# Designing a minibinder against an AMP-binding enzyme domain

A cysteine sits midway along a strand of the target, where a binder can both pair with its backbone and cover its side chain. The target is an AMP-binding enzyme C-terminal domain-containing protein from Actinomycetota.

Target sequence: MVQDRGLCSLDEEGRVTYHGRIKDMLKVGGENVAAVEIEGFLSHHPAIQLAQVVSAPDNKYVEVPAAFIQLKEGMSSTENEIIEFCKGQLSSFKIPRYVRFVTEWPMSATKIQKIRLREQIAAEIRG

Starting 90-residue minibinder: SNDPAFMNDRQIPRFMIALMRQAGRLVRKYFGGKVKLLLIHLFDDPQGRLILRFILFFKSGKVEVIDIDAFGKNRQQIANEFDAALKKLQ

This is the structural model for those sequences.
Amino acid sequence: MVQDRGLCSLDEEGRVTYHGRIKDMLKVGGENVAAVEIEGFLSHHPAIQLAQVVSAPDNKYVEVPAAFIQLKEGMSSTENEIIEFCKGQLSSFKIPRYVRFVTEWPMSATKIQKIRLREQIAAEIRG
Amino acid sequence: SNDPAFMNDRQIPRFMIALMRQAGRLVRKYFGGKVKLLLIHLFDDPQGRLILRFILFFKSGKVEVIDIDAFGKNRQQIANEFDAALKKLQ
């Protein structure tokens, strides 16, 4: 079973912080989905440098997965290509309904701020 | 066991903190002060492998990711693999 076990950071000041288990779960139509399962699968994609998965609002399922993707230098892809890469490999509820490409991550001193990504996709959907 | 695959919730934090201190020294060896944040994420992937994901955020904005299969390996073996991976990045 895919499971987050822990996250640790080292900042510029030399401070080590153990963040614990992130426990980053989505509820897709009442199904529990671990963000790390989708993120781990996407890491096998040859064009993906880093993927971060957050919940996006949906009228039918309440939440659906949204994938934010930094591509490897010199590589290109599309939303549809990423979604097609997931089909047949992930259960339908786990397949990202939205894919967005980023060149910079919203960051604190110690982590990627997934709340900012969630806010971005929610605003896009509602706006 | 010194293998993170068999550590309980109390053992994982000590392991990750110790690994981070080793990893930080290695990052400084190859990149000096160019890395503004190092993350280590321990998780099981969909194939059941235990993954240690090292994410380097450079001051330049560059991001590098190194994944190491941690199953059956102690902290020093993992650090040695990380060392080799960092050498290839520079």

That cysteine is C8. The binder's first strand runs alongside it, its first helix lies over target C8, V16 and Y18, and its other strands reach target L50 and M107. Every structure and binding effect here is a computed estimate, plausible but unmeasured. Each variant is compared with its parent, the best design so far.

1. What happens with A5P in a binder loop and K36I in the first strand? Predicted affinity decreases, and the parent stays. Position 5 has little contact either way, and I36 keeps the backbone hydrogen bond to target E12. Elsewhere, binder K59 loses its salt bridge to E12 and P46 leaves target E37, but neither swap can be blamed alone.

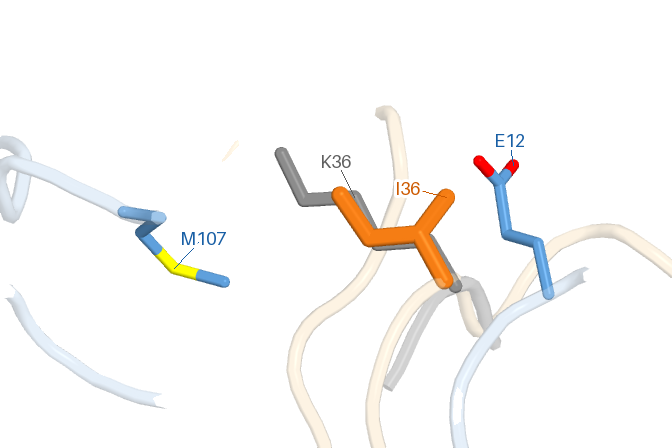
K36I beside target E12 and M107, with the old side chain gray, the new one orange and target residues blue. In every panel, a dashed line is a polar contact in that particular model; only those that persist from model to model count as bonds in the text.

2. How about L37V in the first strand with V65I in the third? The pair underperforms in silico and is dropped. Position 37 keeps target T110 but loses A109, while position 65 keeps target L50 but loses Q49. Valine may be too short to stand in for leucine.

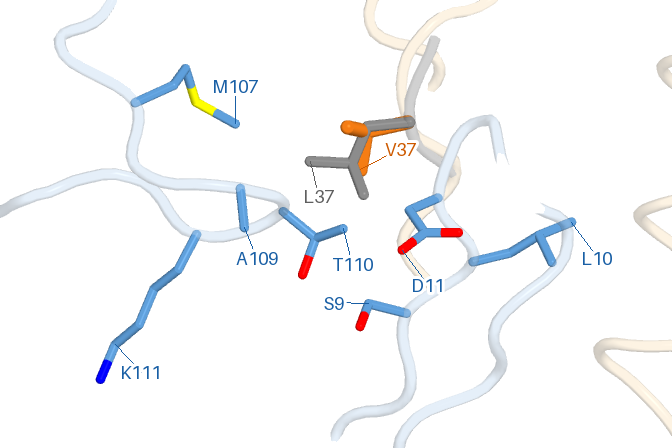
L37V near target M107, A109 and T110.

3. What does L37K do alone? The modelled interaction gets weaker, so leucine remains. Lysine retains target A109 and T110, adds M107 and hydrogen-bonds to the A109 backbone. Perhaps partly burying a charge costs more than those additions return.

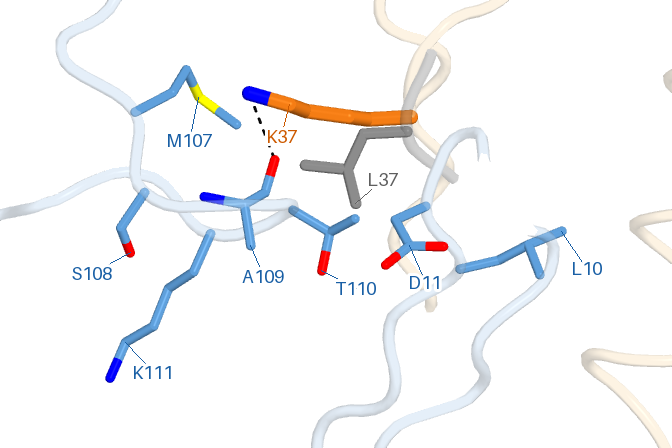
L37K with the target stretch from M107 to K111.

4. And L37H together with the loop swap P46I? The calculation disfavors them, and neither is kept. Histidine meets target M107 and bonds to the A109 backbone but gives up T110. Where proline touches target V2, E37 and F41, isoleucine holds only V2, so either swap could be costly.

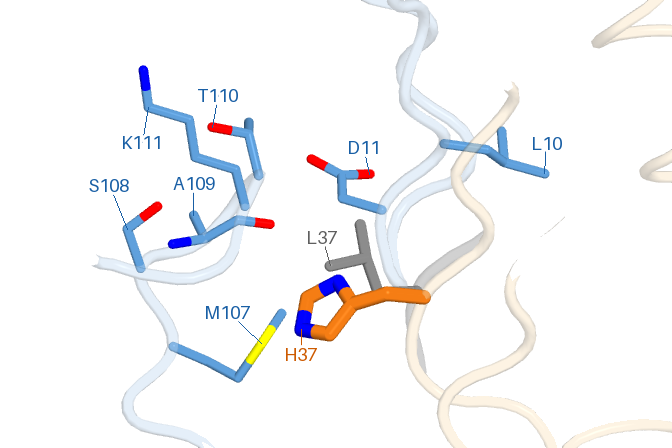
L37H near target M107, A109 and T110.

5. What follows from pairing L37V with L39F on the same strand? A predicted loss, leaving the parent in place. F39 extends beyond target S9 to L7, M107, T110 and K111, while V37 only grazes its neighbors. The ring's wider reach apparently fails to compensate, or may itself crowd the site.

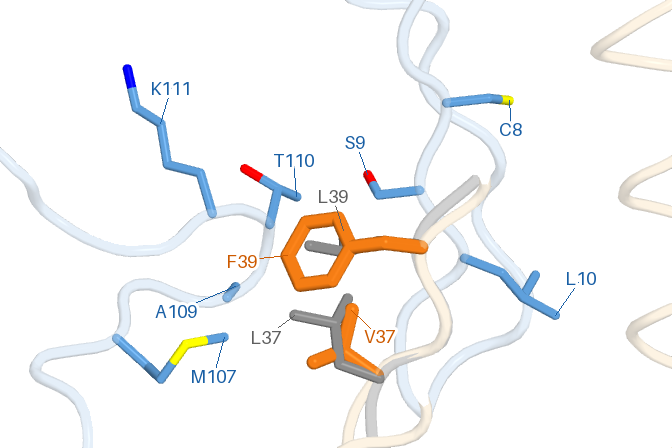
L39F and L37V among target S9, M107, A109, T110 and K111.

6. What do A18R in the first helix and N80D in the second bring? Predicted affinity is essentially unchanged, and the parent is retained. Neither position steadily touches the target before or after, which probably explains why the new charges matter so little.

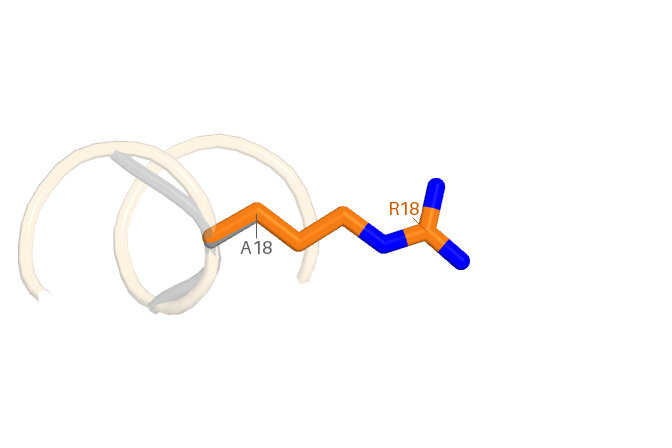
A18R, with no target residue close enough to draw.

7. How does the first strand take L37I? Predicted affinity decreases, and the swap is discarded. Isoleucine holds target T110 but loses A109. Since it matches leucine in size and is also nonpolar, the likely problem is shape: it branches closer to the backbone.

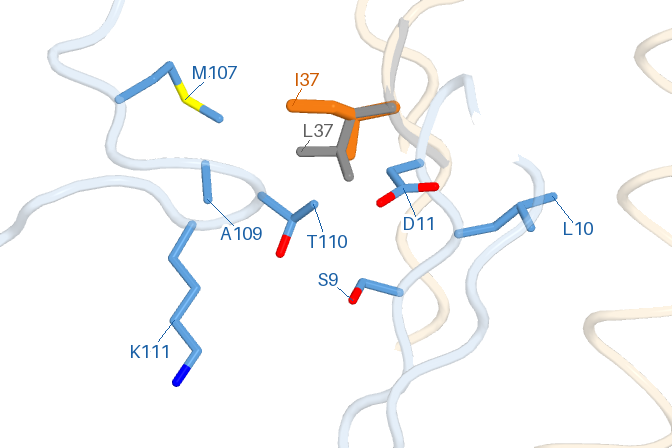
L37I beside target A109, T110 and K111.

8. What of I40V in the first strand and V65L in the third? This variant underperforms in silico and is set aside. V40 preserves the backbone bond to target C8 and also nestles against that residue, but L65 scarcely meets target Q49 and L50. Losing valine's fit there may be responsible, though the swaps are not separated.

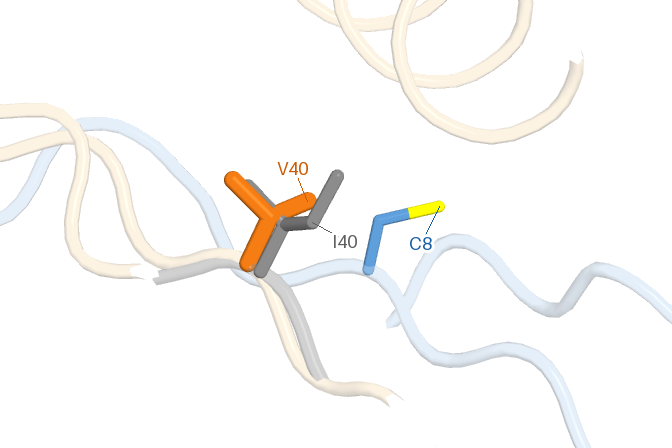
I40V next to target C8.

9. Where does F43L, in the first strand, lead? To a predicted gain, and a new parent. Phenylalanine rests on target V36, whereas leucine lies against V2 and D4. Binder D44, P46 and L37 add packing with target R5, M1 and M107, respectively. A closer fit along the start of the target chain may outweigh the losses, which include binder D9's salt bridge to target R21.

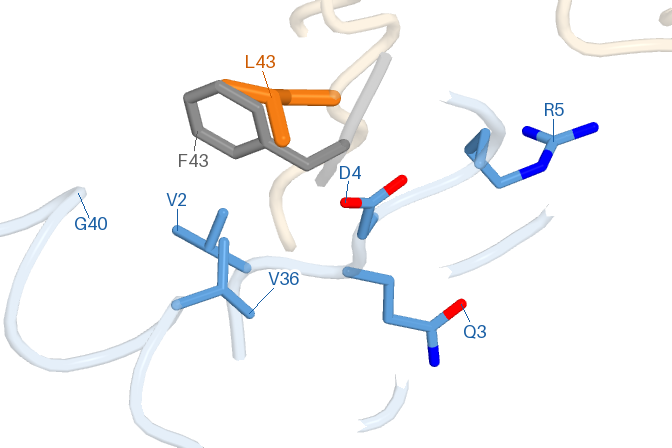
F43L among target V2, D4 and V36.

10. What is the effect of K59Y in a binder loop? The modelled interaction gets much weaker, so lysine stays. Tyrosine touches and hydrogen-bonds to target E12 but cannot form lysine's salt bridge, and binder L37 loses target M107 and A109. The charge pair may steady this whole end of the interface.

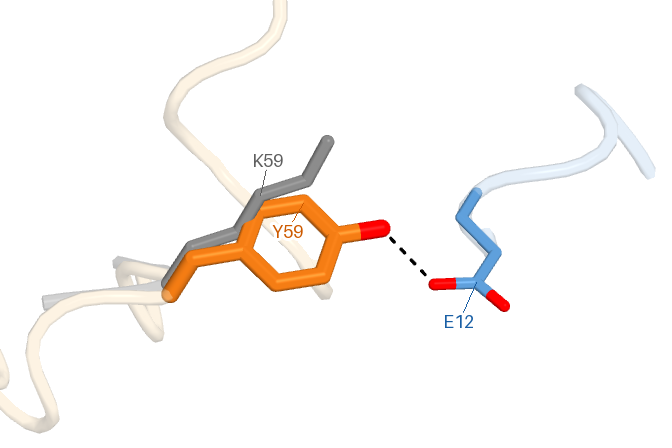
K59Y facing target E12.

11. How does L37I fare now that the parent carries L43? It is strongly disfavored by the calculation and rejected. Leucine here touches target M107, A109 and T110, while isoleucine keeps only T110. Seeing a penalty in both backgrounds supports the inference that branching matters.

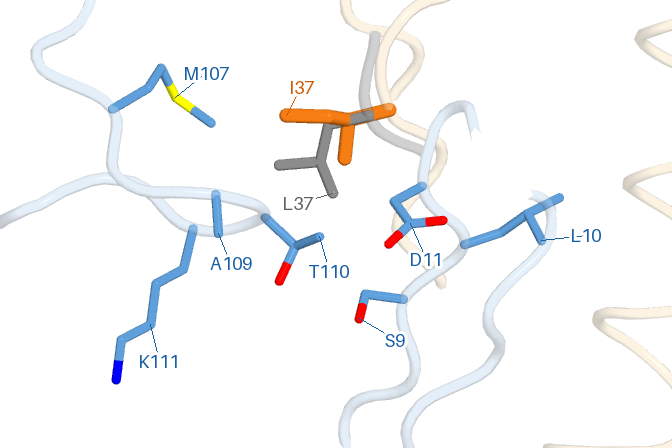
L37I with target M107, A109 and T110.

12. What comes of H41L in the first strand plus V63T in the third? A large predicted loss, and the parent stands. L41 touches target L7 as histidine does. T63 moves a backbone hydrogen bond from target Q49 to Q70 and adds W105, while binder L37 loses target A109. These modest shifts do not readily explain so large a drop.

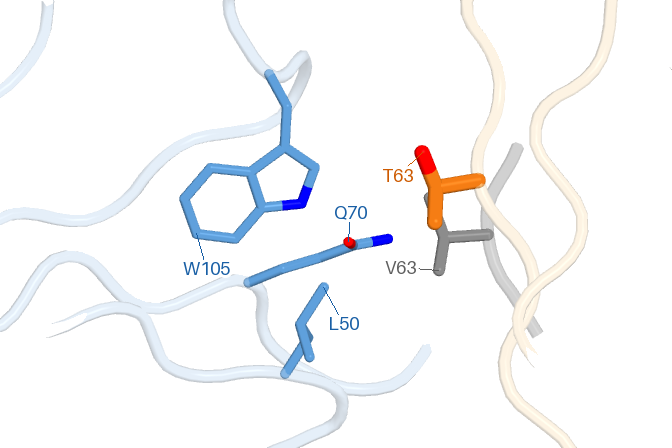
V63T near target L50, Q70 and W105.

13. What does K36R change in the first strand? The calculation shows no real preference, so K36 remains. Arginine keeps the charge and the backbone bond to target E12, and adds contact with M107. The swap is probably too conservative to matter.

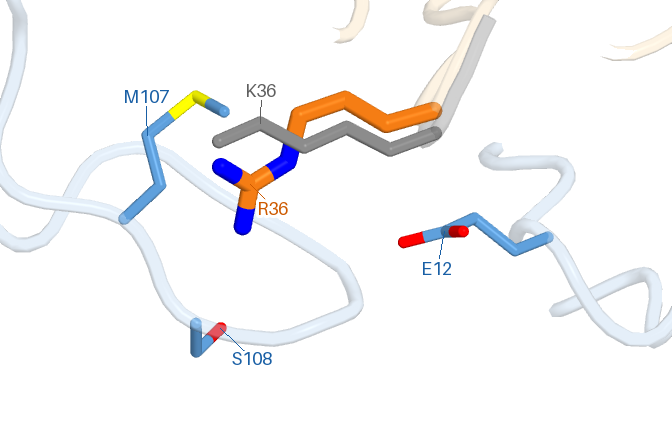
K36R beside target E12, M107 and S108.

14. How do M20F in the first helix and F57I in the second strand play out? Predicted affinity decreases sharply, and both are dropped. F20 covers the same target residues as methionine, C8, S9, L10 and V16, yet binder I17 and L38 lose their packing against V16 and L10, respectively. I57 keeps target M107 and I112 but loses L50. Crowding by the new ring, a gap left by the old one, or both could be at work.

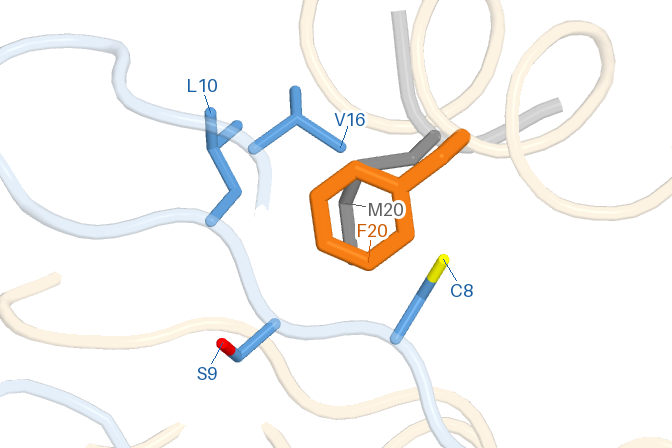
M20F with target C8, S9, L10 and V16.

15. What about Q47K in a loop and V63A in the third strand? The pair outperforms the parent in silico and replaces it. Position 47 has no lasting contact either way. Alanine gives up packing against target Q70, and its backbone bond moves from Q49 to Q70. Binder D9 regains target R21, K36 reaches target M107, and L37 trades M107 for K111. T63 also bonds to Q70 in variant 12, so that bond alone is an unlikely explanation.

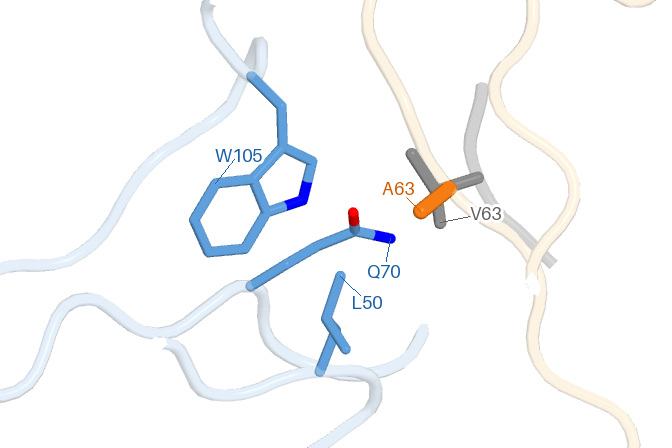
V63A near target L50, Q70 and W105.

16. What results from P13E in the first helix with F58Y in the second strand? The modelled interaction gets stronger, and both are carried forward. Position 13 still leans on target Y18 and position 58 still only brushes target M107, so the contacts offer no explanation. Replacing proline might help the helix, but that swap is not tested alone.

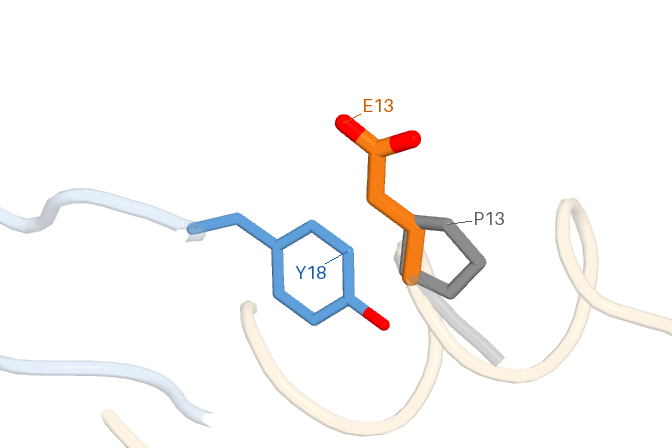
P13E against target Y18.

17. What if E13K reverses that charge? Predicted affinity holds about level, and E13 stays. Both side chains rest against target Y18, suggesting that this contact depends little on the sign of the charge.

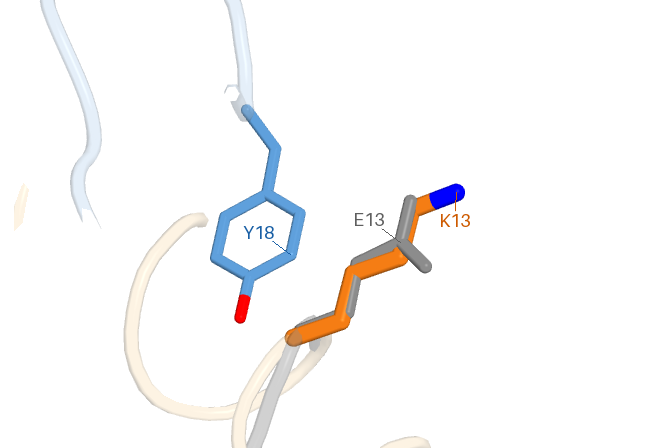
E13K against target Y18.

18. And G24R, farther along that helix? It performs much like the parent in silico and is not adopted. Glycine hardly reaches target L10, whereas arginine lies against it and hydrogen-bonds to the backbone of target G14. The cost of ordering a flexible side chain may cancel the benefit.

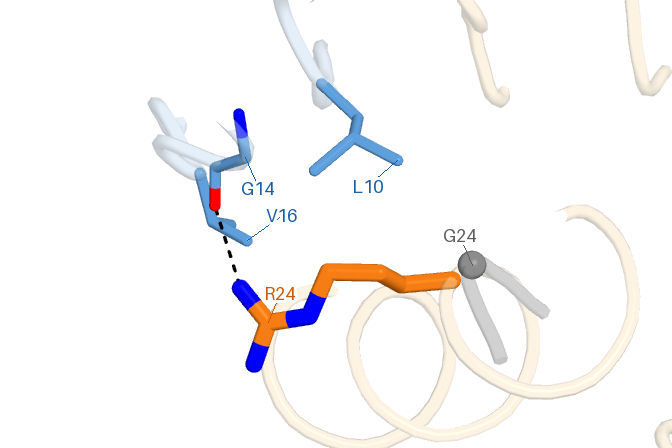
G24R near target L10, G14 and V16.

The best design is variant 16, carrying P13E, F43L, Q47K, F58Y and V63A. It far outperforms the start in silico, and its interface is predicted with confidence.

Final sequence: SNDPAFMNDRQIERFMIALMRQAGRLVRKYFGGKVKLLLIHLLDDPKGRLILRFILFYKSGKAEVIDIDAFGKNRQQIANEFDAALKKLQ

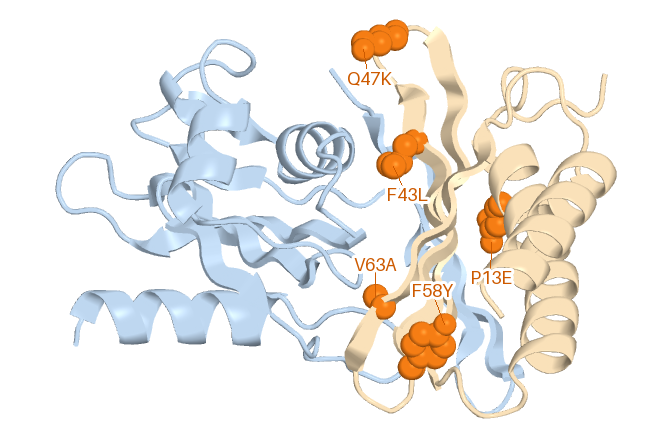
The final complex, with the target pale blue, the binder pale orange and side chains that differ from the start as orange spheres.

So what does this target want? The predictions favor a paired strand, with binder K36, L38, I40, L42 and D44 bonding backbone to backbone along the target from E12 to Q3. Beside it, nonpolar binder M16, I17 and M20 cover the patch around target C8, V16 and Y18, while F57 and V65 meet target L50. Salt bridges join binder D9, D44 and K59 to target R21, R5 and E12.

Single swaps give the clearest preferences in the binder: leucine at 37, leucine over phenylalanine at 43, and positively charged lysine over tyrosine at 59. Alanine at 63 and a long side chain of either charge at 13 suit the model, though their predicted gains come with companion swaps. The calculation advises against isoleucine or lysine at 37 and, less certainly because the swaps are paired, against disturbing M20, H41, F57 or V65. Extra contacts alone do not reliably raise predicted affinity.